# An antibody Fv against ribosomal protein eS27

The surface this binder covers combines a short N-terminal helix, the loop after it, and several strands bearing both charged and hydrophobic side chains. It belongs to small ribosomal subunit protein eS27 from a Candidatus Bathyarchaeota archaeon.

Target sequence: MSEWNKLIPKPKSNFLRVRCRKCNNEQDIFGSPVNKVTCNVCGALLAEPSGGKAKLRDSDVQAVLE

Starting Fv: VH: QVQLQESGPGLVKPSETLSLTCTVSGGSSSISRSNWGWIRQPPGKGLEWIGSIYNARRTYYNPSLKSRVTISVDTSKNQFSLKMNSMTAADTAVYYCARIELYTDDLTSDTMSPFFAYWGQGTLVTVSS VL: QSALTQPPSVSGAPGQRVAISCTGSSANIGATGYVHWYQQLPRTAPKLLIYGNDVRSSGVPDRFSGSQSGTSASLVITGLQPEDEADYFCQSEDVSLEALVFGTGTKVTVL

All structures and binding outcomes here are computed, and none has been tested by experiment. Numbering runs sequentially along each chain, without an antibody numbering scheme. Binder residues are marked heavy or light, and unmarked residues belong to the target. Each design is compared with the baseline, the best design up to that point.

## The heavy-chain loops

We begin with heavy R33→K in CDR-H1. The arginine forms a salt bridge with D28 and rests against L65, but also lies near the like-charged R17. As a result of the substitution, predicted affinity holds about level. The lysine only grazes A63 and L65. Losing the salt bridge may be offset by escaping repulsion, and the baseline is unchanged.

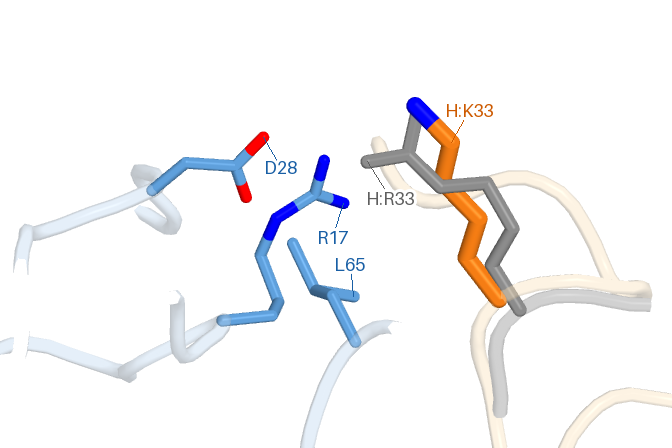
Heavy R33→K near R17, D28 and L65, with the old side chain in gray, the new one in orange and target residues in blue. Each close-up shows one of several predicted models, with close polar atoms joined by dashes; the text goes by what most predictions agree on, which may be fewer bonds.

Heavy L107→Y alters a CDR-H3 leucine that nestles against L16, G31 and L56 while making a backbone hydrogen bond with A54. This variant loses predicted affinity and is set aside. The complex cannot be modelled reliably, so its new contacts are unknown. A rigid aromatic ring may not fit a site that suits leucine.

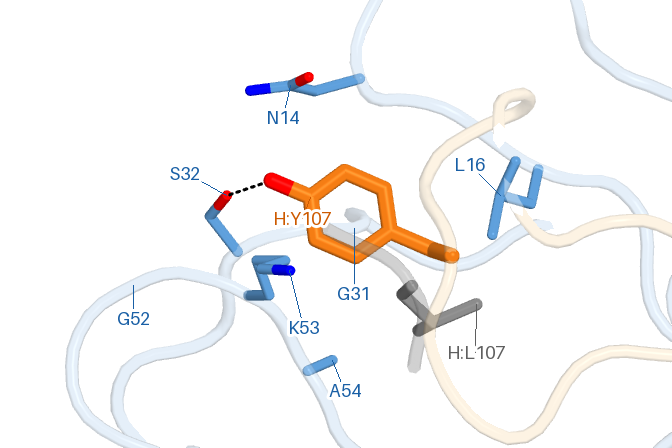
Heavy L107→Y with L16, G31, K53 and A54 among the surrounding target residues.

In CDR-H2, heavy N55→K replaces an asparagine that hydrogen-bonds to the backbone of V64 and lies against E66. According to the prediction, the variant binds worse than the baseline. No dependable binding geometry emerges. Lysine might seem a natural partner for E66, but it probably cannot reproduce the short amide's bond to the backbone.

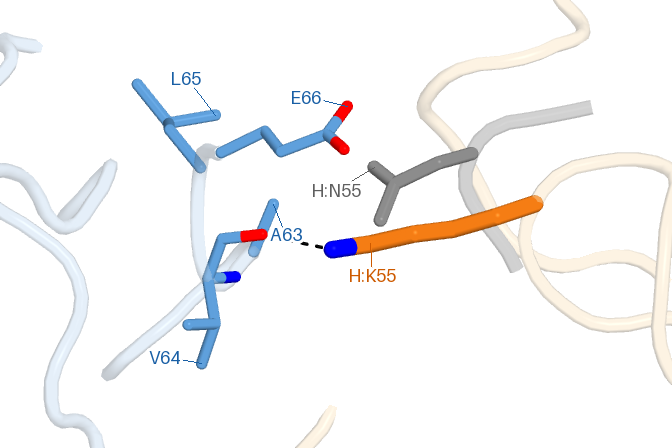
Heavy N55→K beside A63, V64, L65 and E66.

The next design pairs heavy L107→M with heavy P114→A. The leucine occupies the L16, G31 and L56 site, and the proline touches I8. The predicted interaction suffers, and the binder's placement is uncertain. Methionine lacks leucine's branched shape and alanine lacks proline's rigidity, so either could be responsible.

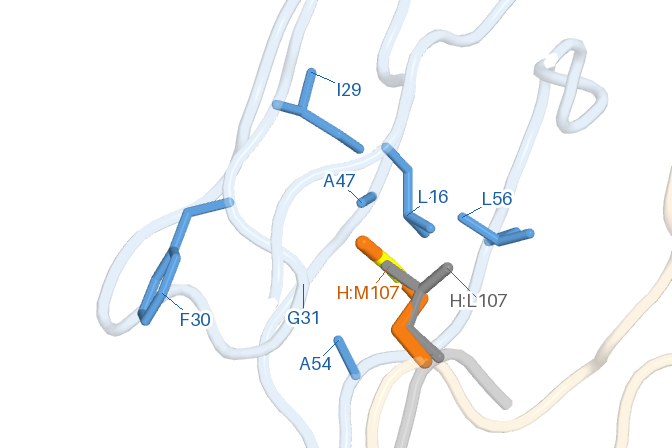
Heavy L107→M amid target residues including L16, G31, A54 and L56.

Heavy R33→Y returns to the arginine beside R17, D28 and L65. Here the prediction is near parity, and the baseline stays. Tyrosine keeps the L65 contact without the charge, while heavy R58 gains a salt bridge with E66. The bridge to D28 again appears dispensable.

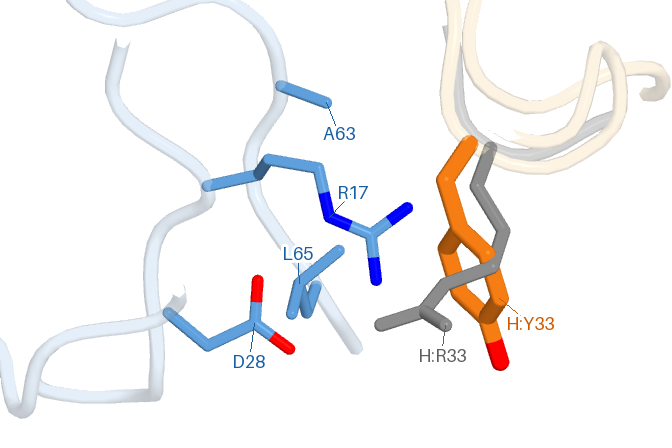
Heavy R33→Y with R17, D28, A63 and L65.

## CDR-H3 and the neighbouring loops

Heavy Y118→W enlarges a residue at the base of CDR-H3 that only brushes R19. With this substitution, predicted affinity is about the same, and it is not kept. The tryptophan finds no lasting contact with the target, suggesting that a larger ring has little to gain here.

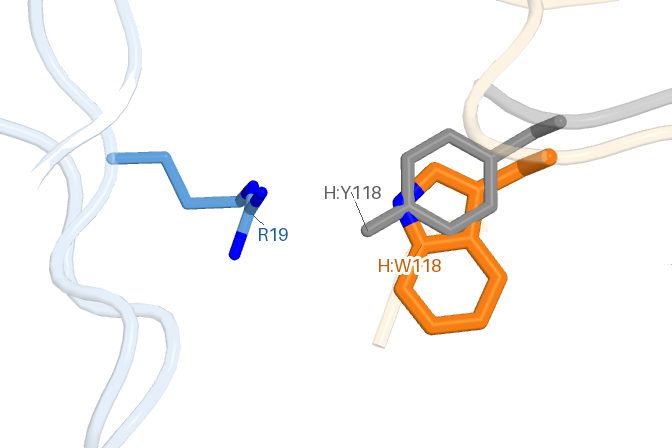
Heavy Y118→W near R19.

Heavy R33→G removes altogether the side chain that meets R17, D28 and L65. The variant roughly keeps its predicted affinity, leaving the baseline in place. Glycine makes only glancing contact with R17 and A63. Since lysine, tyrosine and glycine are all tolerated, this side chain probably contributes little on balance.

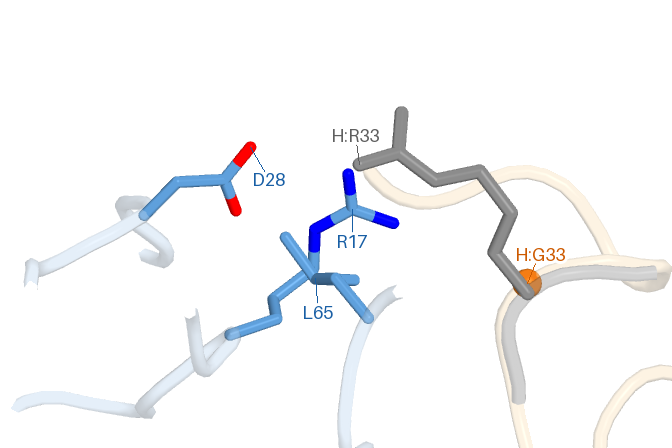
Heavy R33→G with R17, D28 and L65.

Heavy M112→I changes the CDR-H3 methionine that leans on V64. The variant is predicted to bind worse than the baseline, and no trustworthy arrangement is found. Both residues are hydrophobic, but isoleucine is shorter and branches next to the backbone, so it may lack the reach or flexibility needed.

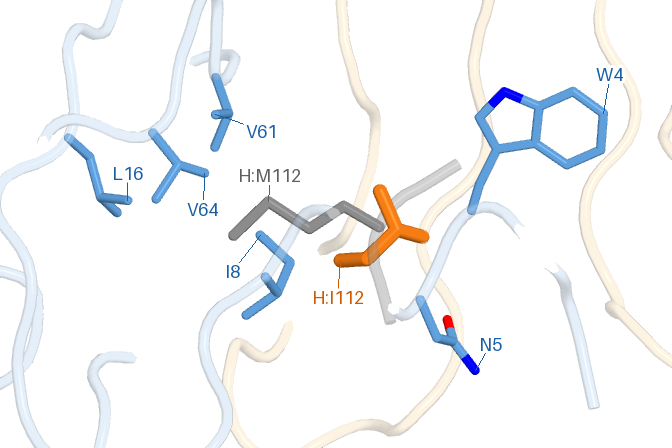
Heavy M112→I among W4, I8, V61 and V64.

Heavy T111→S comes together with light V55→K. The threonine sits against W4, while the CDR-L2 valine just reaches R21. The modelled interaction suffers, with the complex too uncertain to assign contacts. Serine gives up a methyl group near the tryptophan, and lysine may bring positive charge close to an arginine. Either is a plausible cause.

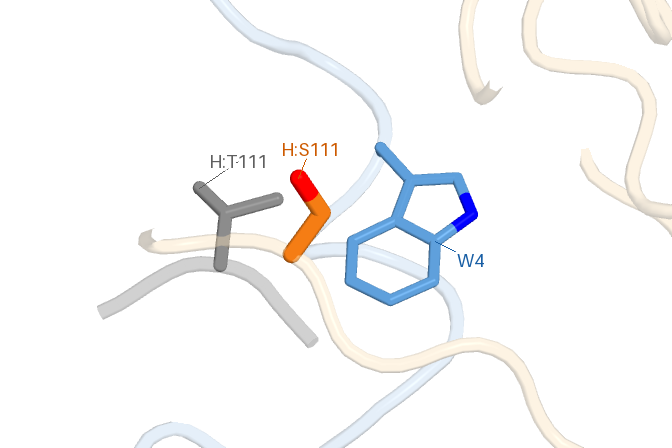
Heavy T111→S next to W4.

## The strand from D60 to V64

This design combines heavy S34→A and heavy E101→D. The serine skims A63, while the glutamate forms a salt bridge with R19 and both touches and hydrogen-bonds to Q62. The pair yields a predicted affinity gain and becomes the baseline.

The alanine still skims A63, and the aspartate stays against Q62 but loses both polar interactions in this model. Elsewhere, heavy L102 reaches A63, and heavy D106 and heavy T108 engage A54, although heavy Y60 leaves I8 and P9. Smaller side chains may let CDR-H3 settle better, but neither substitution can be credited alone.

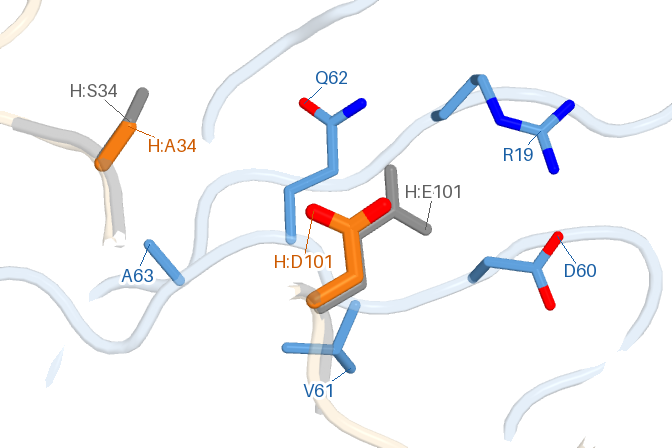
Heavy E101→D and heavy S34→A with R19, D60, V61, Q62 and A63.

Next come heavy Y60→I and heavy L102→T. The tyrosine lies along K6 and L7 and hydrogen-bonds to the K6 backbone. The leucine covers V61 and A63 and shares a backbone hydrogen bond with V61. As a result of these substitutions, predicted affinity decreases, and both are dropped. Isoleucine touches E3 instead, and threonine retains only the backbone bond. Lost side-chain packing at either site could explain the decline.

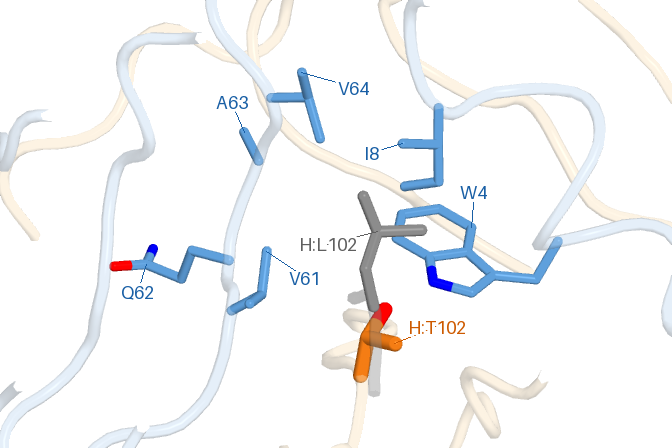
Heavy L102→T with target residues including V61, Q62, A63 and V64.

Heavy R99→Q is paired with light Y51→T. The arginine is in marginal contact with E26 and Q62, while the framework tyrosine rests on D60 and hydrogen-bonds to it. The variant loses predicted affinity and is discarded. Glutamine bonds to R19, but threonine has no stable target contact. The binder shifts, breaking the links from heavy N55 to V64 and from heavy R57 to E66. The tyrosine may be an anchor, though this design does not isolate it.

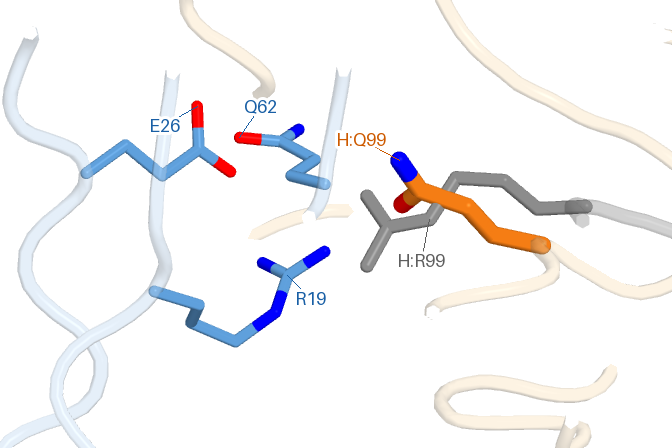
Heavy R99→Q near R19, E26 and Q62.

## The surfaces around L7 and R19

Heavy Y54→F removes the hydroxyl from a CDR-H2 tyrosine that, in the current baseline, only grazes L7. According to the prediction, this variant binds better, and it becomes the baseline. Phenylalanine settles against L7 and I8, while heavy Y60 gains a hydrogen bond to the L7 backbone. A purely nonpolar ring probably suits this hydrophobic patch, since it buries no hydroxyl in need of a partner.

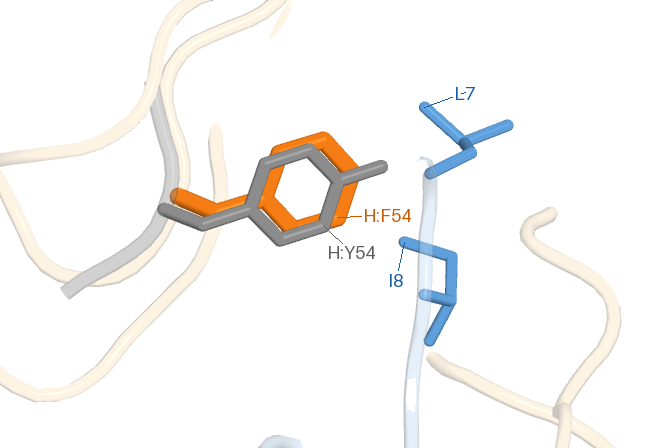
Heavy Y54→F beside L7 and I8.

Heavy A56→R and heavy A117→L replace alanines that have no steady contact with the target. The predicted interaction benefits, and both are carried forward. The arginine remains out of contact, whereas the leucine lies against R19, whose long side chain offers nonpolar surface. Heavy R99 also engages E26 and Q62, while several polar contacts from CDR-H1 disappear. The leucine is the more obvious explanation, but the two effects are not separated.

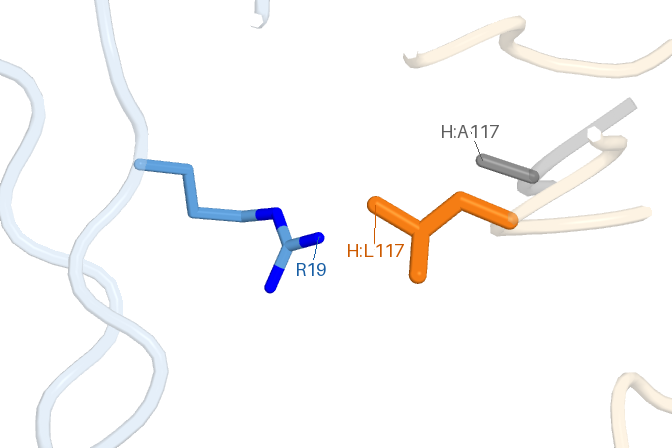
Heavy A117→L next to R19.

Light L100→N puts a polar residue in place of a CDR-L3 leucine that now only brushes L7. The outcome is a predicted affinity gain, and the substitution is kept. Asparagine touches L7 just as lightly, so the local contacts do not explain the result. Elsewhere, heavy N55 hydrogen-bonds to E66, heavy Y60 meets I8 and the heavy R33 backbone bonds to R17, while heavy R99 loses its bridge to E26.

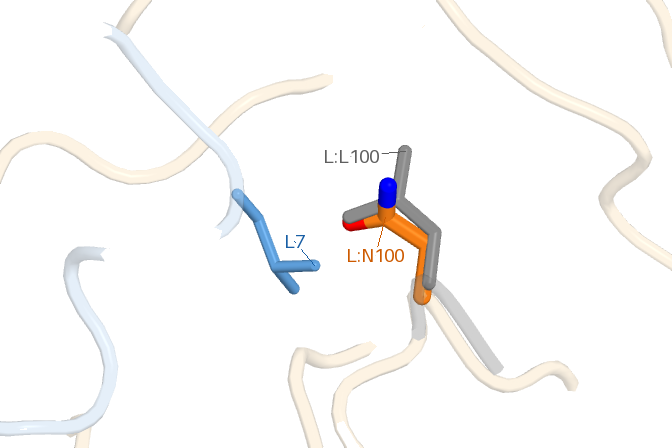
Light L100→N near L7.

## The whole interface

The best design carries heavy S34→A, heavy Y54→F, heavy A56→R, heavy E101→D, heavy A117→L and light L100→N. It is predicted to bind far better than the starting Fv, and its interface is modelled with confidence.

Final Fv: VH: QVQLQESGPGLVKPSETLSLTCTVSGGSSSISRANWGWIRQPPGKGLEWIGSIFNRRRTYYNPSLKSRVTISVDTSKNQFSLKMNSMTAADTAVYYCARIDLYTDDLTSDTMSPFFLYWGQGTLVTVSS VL: QSALTQPPSVSGAPGQRVAISCTGSSANIGATGYVHWYQQLPRTAPKLLIYGNDVRSSGVPDRFSGSQSGTSASLVITGLQPEDEADYFCQSEDVSLEANVFGTGTKVTVL

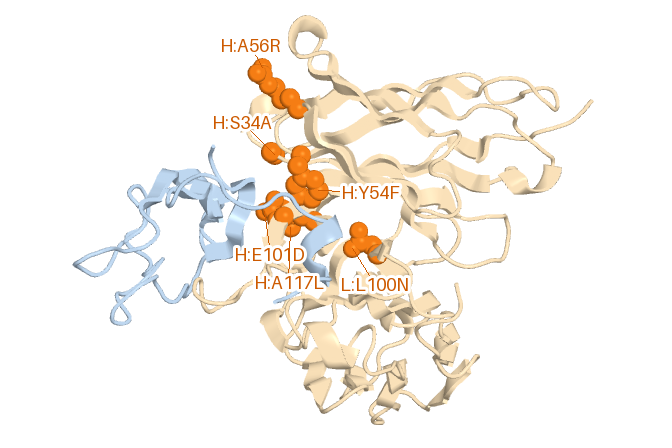
The final complex, with the target in pale blue, the binder in pale orange and side chains that differ from the start as orange spheres.

For this target, the predictions favor closely fitted hydrophobic contacts. These include leucine at heavy 107 against L16, G31 and L56, methionine at heavy 112 against V61 and V64, and phenylalanine at heavy 54 against I8 and P9. Evidence from paired substitutions, which is less certain, supports leucines at heavy 102 and heavy 117, tyrosine at heavy 60, threonine at heavy 111 and proline at heavy 114.

Among polar contacts, the predictions favor asparagine at heavy 55 near E66 and, more tentatively, tyrosine at light 51 for D60. Alanine at heavy 34 accompanies aspartate at heavy 101, which bridges to R19 in the final model. Asparagine is preferred to leucine at light 100, while heavy 33 and heavy 118 tolerate the replacements tried.

The predictions argue against tyrosine at heavy 107, isoleucine at heavy 112 and lysine at heavy 55. At these closely fitted sites, being hydrophobic or carrying a complementary charge appears insufficient unless the side chain's shape also matches.